The target, a subtilisin inhibitor domain-containing protein from Streptomyces: MRTATTAAAALMIGFALAAPAQATAEPPHAHPRSAQGLFLSASDAAASWVKGATLNCASAPPDGSHPHTKAACADLAAAGGRFDGLLGERRMCHKKYDPVTVSASGTYLGNPVSWRKTYPNVCVLESKTGSVFRF

The starting binder, a nanobody of 119 residues: QVKLQESGGGLVQPGGSLRLSCASSVPTVRLFFTGWYRQAPGKQRELVAGIFFDGYTKYADSVKGRFTISRDDAKNTVFLQMNSLTTEDTAVYYCNAALFVYGDLLKYWGQGTQVTVSS

A model of the two together, with the target as the first chain:
Amino acid sequence: MRTATTAAAALMIGFALAAPAQATAEPPHAHPRSAQGLFLSASDAAASWVKGATLNCASAPPDGSHPHTKAACADLAAAGGRFDGLLGERRMCHKKYDPVTVSASGTYLGNPVSWRKTYPNVCVLESKTGSVFRF
Amino acid sequence: QVKLQESGGGLVQPGGSLRLSCASSVPTVRLFFTGWYRQAPGKQRELVAGIFFDGYTKYADSVKGRFTISRDDAKNTVFLQMNSLTTEDTAVYYCNAALFVYGDLLKYWGQGTQVTVSS
């Protein structure tokens, strides 16, 4: 029986083909870290109220449930993305001690954020943080 | 809709202990905040203890050192261990949870469980 020999031509195939589609969405609220944005919260000492908002400063325009996205993102940009570096407009504040605790978690422009601080009242909070926690 | 079911209340002698449970219809890893509140007759509802998603806890001054809040994500349950109970701890205890839904922080309440400390 005759054997036939066939020459194999090498074929170079470029990188053209698709990465596997990632069907996994980030689970909602399972980890309050977001790939693109921040989860912000505020609460009083007695937790009689807890408020929250989302803020995405990476989108154009800024996005999220925050009622003042442009101003909040401008305040963060002025602080170089550092929550401890936030500044607001100076205000006359009453001296009533009514502490509020605020937090931020998730991502700011690709950088992870996990931050929490307590201020003596909302007026001082806004004086020190501008629009970031005004929700 | 998130449903919270409290259990573990009852009648106990002063100096005794109870453990309250708050079972959540959603995974507790999704909860941004869970709190135990209490309301005695004729009084305002007050925070007893709270736990945030990152493990940060808050306690009322009146319960510090006696009560412990904890979260068991394997059981989707938040617990309140109450030790060294006094008659001042008599109240209806409510579980509260907050989670983000499409960017809004929504709050949910259980129906409450009665704790009575009496000799």
């Amino acid at each position: 029986m005759r054997t036939a020999t066939t020459a194999a031509a090498a074929l170079m195939i470029g990188f053209a083909l698709a990465a596997p589609a990632q069907a996994t969405a980030e689970p909602p609220h399972a980890h309050p870290r977001s790939a693109q944005g921040l989860f912000l919260s505020a609460s009083d000492a007695a937790a009689s109220w807890v408020k929250g908002a989302t803020l995405n400063c990476a989108s154009a325009p800024p996005d999220g449930s925050h009622p003042h996205t442009k101003a909040a993102c401008a305040d963060l940009a002025a602080a170089g993305g550092r929550f401890d570096g936030l500044l607001g407009e100076r205000r006359m504040c009453h001296k009533k001690y009514d502490p509020v605790t605020v937090s931020a978690s998730g991502t700011y422009l690709g950088n992870p954020v996990s931050w929490r601080k307590t201020y003596p009242n909302v007026c001082v909070l806004e004086s020190k943080t501008g629009s970031v926690f005004r929700f | 809709q998130v449903k919270l079911q409290e259990s573990g209340g009852g009648l106990v002698q002063p100096g005794g202990s109870l453990r309250l449970s708050c079972a959540s219809s959603v995974p507790t890893v999704r909860l941004f905040f869970t709190g135990w509140y209490r309301q005695a007759p004729g009084k305002q509802r007050e925070l007893v203890a709270g736990i945030f998603f990152d493990g940060y806890t808050k306690y009322a001054d009146s319960v510090k050192g006696r009560f412990t809040i904890s979260r068991d994500d394997a059981k989707n349950t938040v617990f309140l261990q109450m030790n060294s109970l006094t008659t001042e701890d008599t109240a209806v205890y409510y579980c509260n949870a907050a989670l983000f839904v499409y960017g809004d922080l929504l709050k949910y309440w259980g129906q409450g469980t009665q704790v009575t400390v009496s000799s």

The site spans target strands carrying F39, V50, G52 to N56, T101, S105 and R116, and loops that include A45 to A47 and D63 to S65. Numbering is sequential along each chain, not by an antibody scheme. Every mutation is made in the binder, whose recognition loops are CDR1 to CDR3, and each design is compared with its parent, the best so far. All structures and outcomes are computed, and none is confirmed by experiment.

Your budget covers only designs predicted to bind better. Does R to L at position 30, with V to N at position 101, qualify?

Result: It doesn't; predicted binding goes down. CDR1 loses a positive charge and CDR3 gains an amide. Neither this design nor the start can be placed reliably on the target, so no contacts explain the drop.

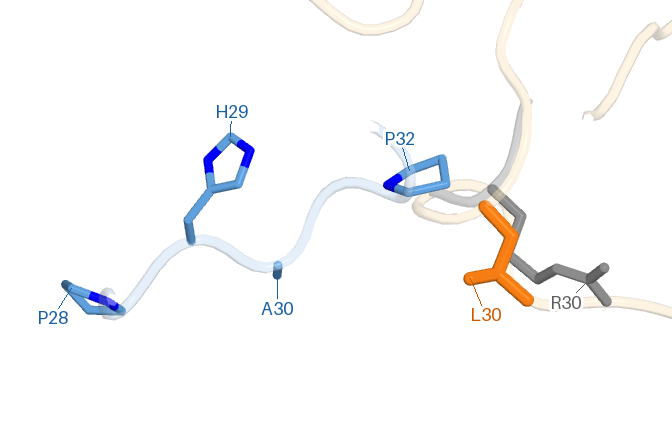
R to L at position 30 with target P28, H29, A30 and P32, showing the old side chain in gray, the new in orange and the target in blue. Here and below, any dashes link polar atoms that lie close in one sampled model; the description keeps to bonds found in a majority of the models.

Do F to Y at position 52 and F to L at position 100 help or hurt?

Result: They hurt predicted binding. CDR2 gains a hydroxyl and CDR3 loses an aromatic ring, but the binder's placement stays uncertain, and so does the cause.

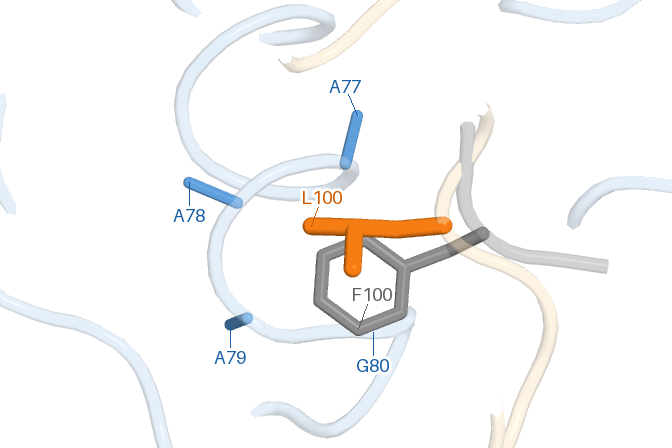
F to L at position 100 with target A77 to G80, the parent overlaid on the new pose.

Which way does affinity shift with F to R at position 100, V to T at position 101 and G to K at position 103?

Result: Downward; affinity is expected to drop. This more polar, more positive CDR3 still gives no dependable interface to interpret. The start remains the parent.

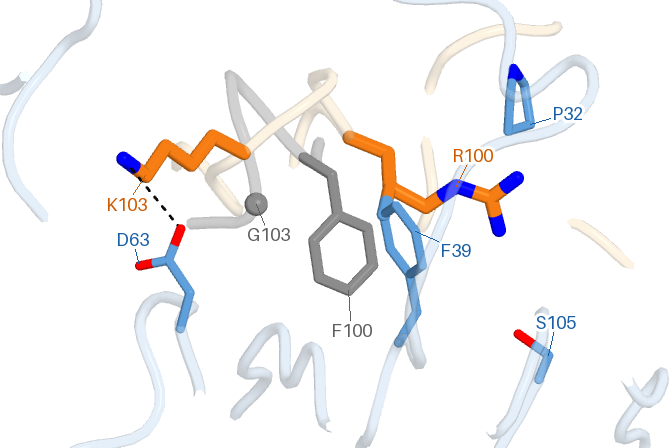
F to R at position 100 and G to K at position 103 with target P32, F39, D63 and S105, the parent overlaid on the new pose.

Would you expect K to I at position 58 and A to L at position 98 to help the binder engage the target?

Result: Yes, they are predicted to help. A credible pose emerges, with L98 in CDR3 resting on target V50 and I58 in CDR2 grazing target A47. Both hydrophobic side chains plausibly suit these nonpolar partners, though their contributions cannot be separated. Both carry forward.

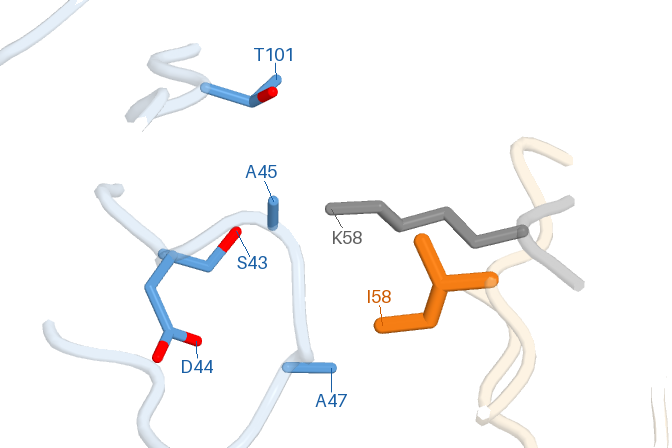
K to I at position 58 with target S43, D44, A45, A47 and T101.

Could F to P at position 32, F to V at position 100 and L to I at position 105 cost the binder some grip?

Result: No, the modelled grip tightens. In CDR1, position 32 trades target S41 for F39. In CDR3, I105 takes over the target patch of F39, G52, A53 and T54 from F100, whereas L105 lay against target K51. V100 keeps only target T54.

As the pose shifts, binder L47 meets target V50 and binder Y56 hydrogen-bonds to target T101, while binder L98 leaves V50 and binder G103 loses its backbone bond to target S65. The new side chains may fit better around target F39, but none earns the credit alone. This design becomes the parent.

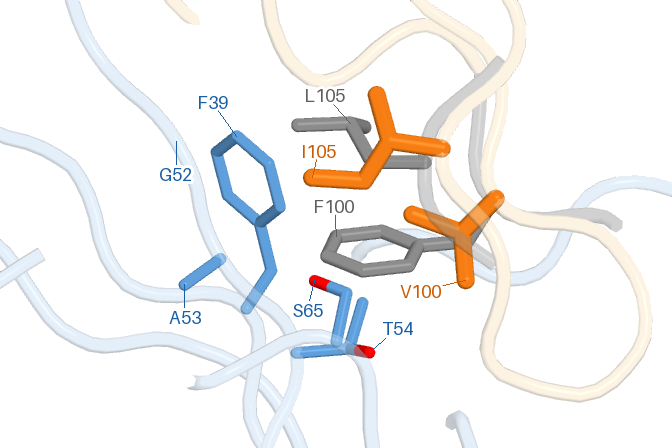
F to V at position 100 and L to I at position 105 with target F39 and G52 to T54, the previous parent overlaid on the new pose.

Do F to P at position 33 and Y to D at position 102 make this a better binder?

Result: No, it is predicted to be far worse, and no reliable pose survives. In the parent, F33 covers target V50, while Y102 only brushes target A25. Losing that hydrophobic cover is a plausible cause, though the new charge may contribute. Neither mutation is kept.

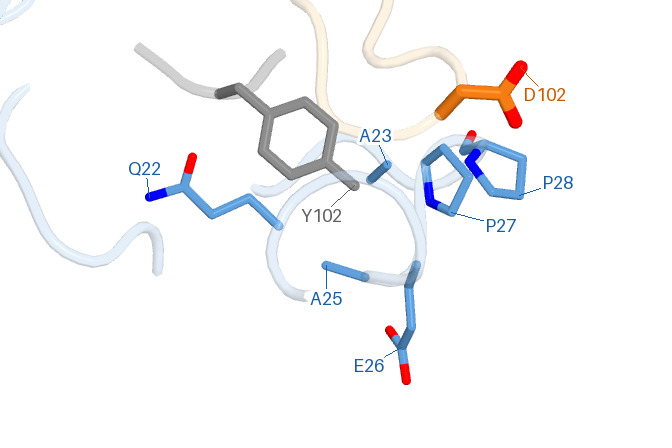
Y to D at position 102, overlaid on the parent's pose, with target A25 to P28.

If only predicted gains merit your budget, does D to S at position 54 qualify?

Result: It doesn't; computed binding falls sharply. D54 in CDR2 forms a salt bridge with target R116. Serine is shorter and uncharged, and with it the binder has no clear placement, suggesting that the bridge is an anchor. D54 stays.

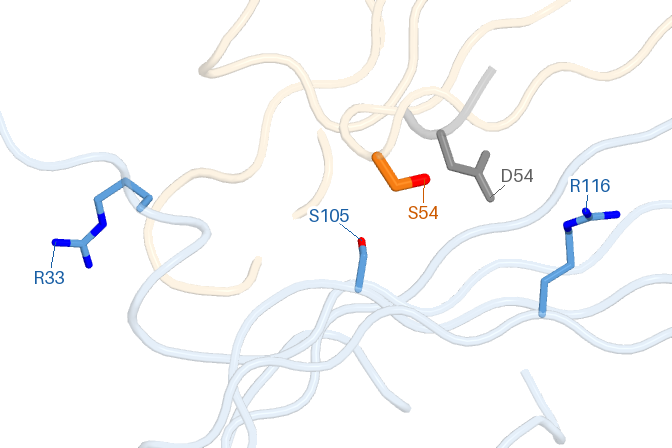
D to S at position 54 with target R33, S105 and R116.

Do L to P at position 31 and G to D at position 103 help or hurt?

Result: They hurt predicted binding. Position 31 has no lasting contact either way. G103 makes a backbone hydrogen bond to target T54, whereas D103 puts a negative charge near target D63, so repulsion is a reasonable suspect. The shifted binder gains contacts through its Y37 and L98, but loses those of L47 and F53 and the Y56 hydrogen bond. The parent stands.

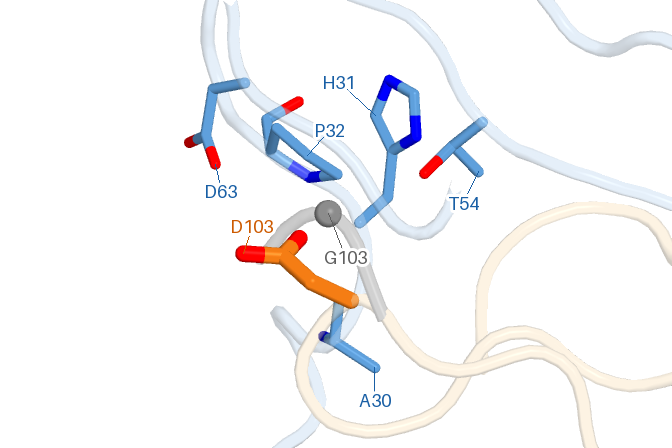
G to D at position 103 with target A30 to P32, T54 and D63.

In which direction does D to N at position 54 shift affinity?

Result: Downward; predicted affinity drops steeply, and the pose becomes uncertain. Asparagine has nearly the shape of aspartate but cannot form a salt bridge with target R116. Together with the serine result, this points to the charge itself. D54 is retained.

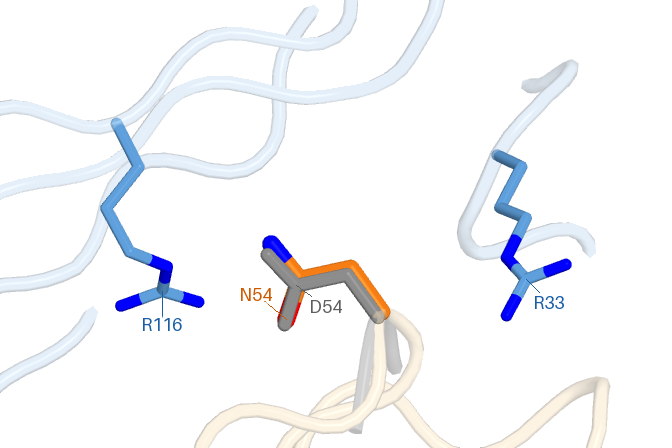
D to N at position 54, overlaid on the parent's pose, with target R33 and R116.

Would you expect F to Y at position 52, Y to P at position 56 and Y to L at position 102 to aid engagement?

Result: No, they are expected to hinder it severely, leaving no trustworthy pose. The parent's F52 sits against target S41 and V50, Y56 lies against target T101 and R116, and Y102 skims target A25. Proline removes both the Y56 ring and its hydrogen bond to T101, which may matter, but the blame cannot be divided. All are discarded.

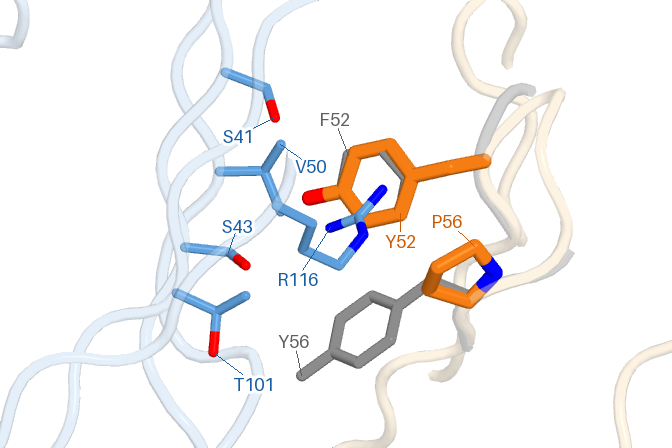
F to Y at position 52 and Y to P at position 56, overlaid on the parent's pose, with target S41, V50, T101 and R116.

Could L to Q at position 31, F to P at position 53 and L to Y at position 99 cost some grip?

Result: Yes, the modelled grip loosens. F53 leans on target S105, and L99 lightly touches target A30, but none of the new residues holds a steady contact. The binder moves, losing its L47 contact and Y56 hydrogen bond. Proline may disturb CDR2, though it is not tested alone. The parent is unchanged.

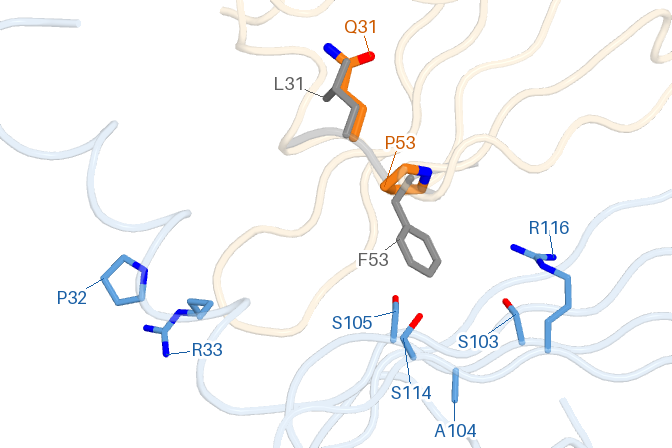
F to P at position 53 and L to Q at position 31 with target P32, R33, S105, S114 and R116.

Does I to Q at position 105 make this a better binder?

Result: No, a much worse one in the prediction. Glutamine gives up isoleucine's packing on target F39, G52, A53 and T54, instead lying against target K51 and hydrogen-bonding to the G52 backbone. The binder shifts, separating its L47 from target V50 and its Y56 from target T101. A polar bond apparently cannot replace the hydrophobic fit, and I105 stays.

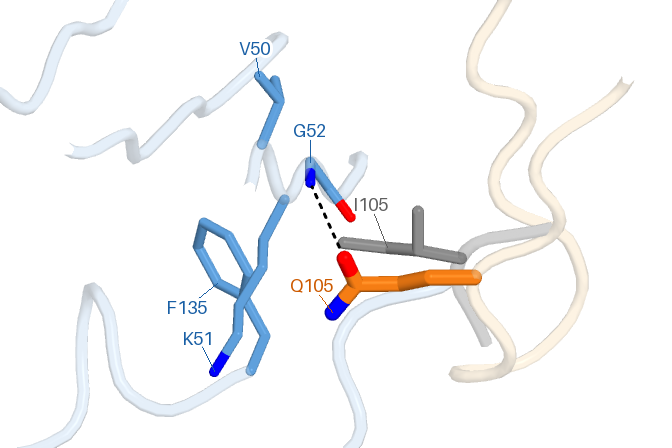
I to Q at position 105 with target V50, K51, G52 and F135, the parent overlaid on the new pose.

On a budget reserved for predicted improvements, does Y to W at position 56 qualify?

Result: It doesn't; predicted binding declines. In a shifted pose, tryptophan still meets target R116 but loses both the packing and the hydrogen bond with target T101. Tyrosine's smaller ring and hydroxyl seem better matched here, and Y56 is kept.

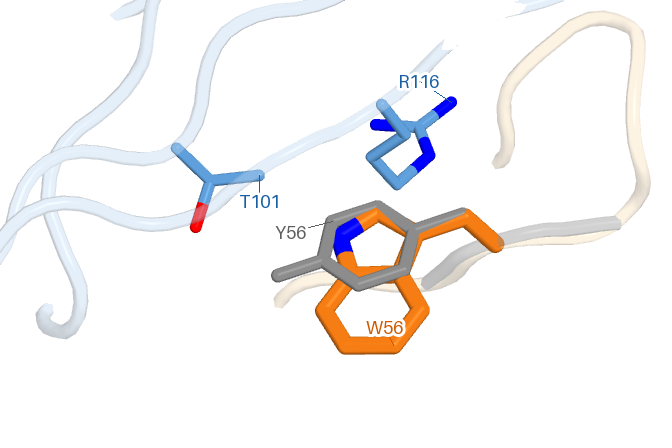
Y to W at position 56 with target T101 and R116, the parent overlaid on the new pose.

Do P to V at position 32 and L to Y at position 98 help or hurt?

Result: They hurt predicted binding badly. Both parent residues press against target F39, and the variant cannot be placed with confidence. Tyrosine may crowd that spot, or valine may loosen CDR1. Neither carries forward.

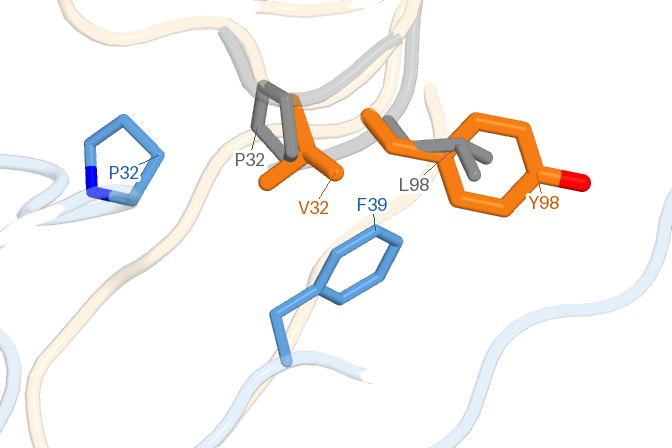
P to V at position 32 and L to Y at position 98, overlaid on the parent's pose, with target P32 and F39.

Which way do R to I at position 30 and G to N at position 103 move affinity?

Result: Upward; affinity is expected to rise. The pose adjusts, and N103 keeps the backbone bond to target T54 while adding a hydrogen bond to target D63 and packing against target G64. A neutral amide plausibly suits this acidic neighbor better than aspartate does. I30 loses the contact R30 made with target A30, but may contribute indirectly. Both mutations enter the parent.

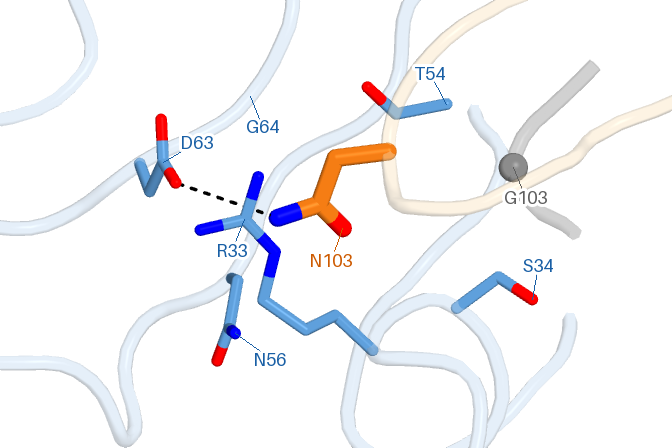
G to N at position 103 with target T54, N56, D63 and G64.

Would you expect N to P at position 103 to help the binder engage the target?

Result: Yes, it is predicted to help. Proline gives up the bond to target D63 but keeps the backbone bond to target T54 and the packing on target G64. In the shifted pose, binder Y102 settles against target Q36 and T54 and hydrogen-bonds to the backbone of target N56. Proline's rigid ring may hold CDR3 in a shape that presents Y102 well. The mutation is kept.

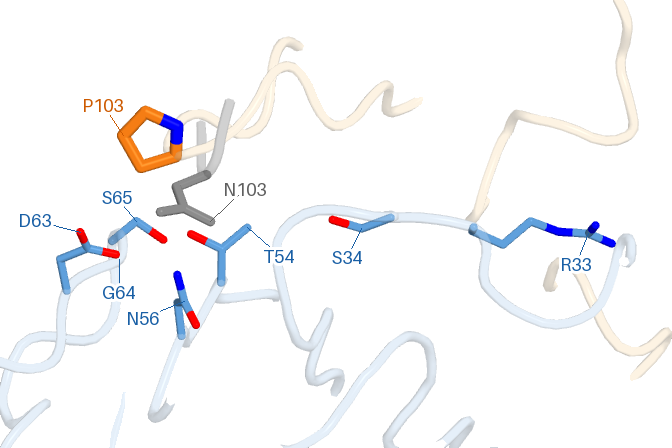
N to P at position 103 with target T54, N56 and D63 to S65.

This design is the best overall, with predicted binding far better than the start: QVKLQESGGGLVQPGGSLRLSCASSVPTVILPFTGWYRQAPGKQRELVAGIFFDGYTIYADSVKGRFTISRDDAKNTVFLQMNSLTTEDTAVYYCNALLVVYPDILKYWGQGTQVTVSS

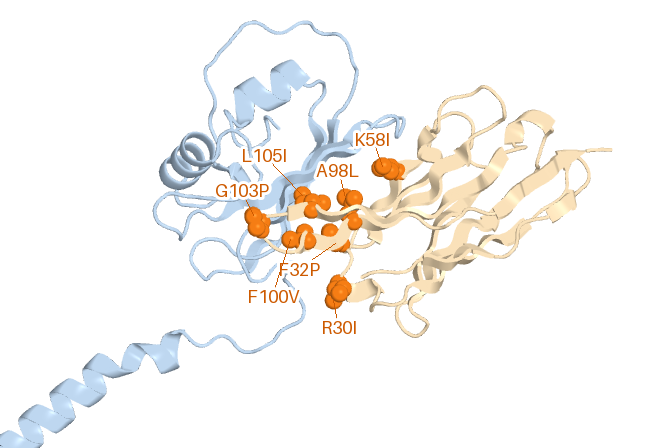
The final complex, with the target pale blue, the binder pale orange and side chains that differ from the start as orange spheres.

Against this target, the predictions favor hydrophobic packing supported by specific polar contacts. Binder P32, V100 and I105 offer compact nonpolar side chains to target F39, with I105 extending across G52 to T54. The binder's aromatic F33 and F52 cover target V50, its F53 meets target S105, and its L47 and I58 rest on target A47.

Single mutations give the clearest evidence, favoring a negative charge at binder position 54 for target R116, tyrosine at 56 for target T101, a branched hydrophobe at 105 and proline at 103. Beside that proline, binder Y102 hydrogen-bonds to target N56, D63 and G64.

The predictions argue against neutralizing position 54, enlarging 56 to tryptophan or making 105 polar. More tentatively, because these mutations come with others, they disfavor an acid at 103, tyrosine at 98, and proline in place of the aromatic residues at 33, 53 and 56.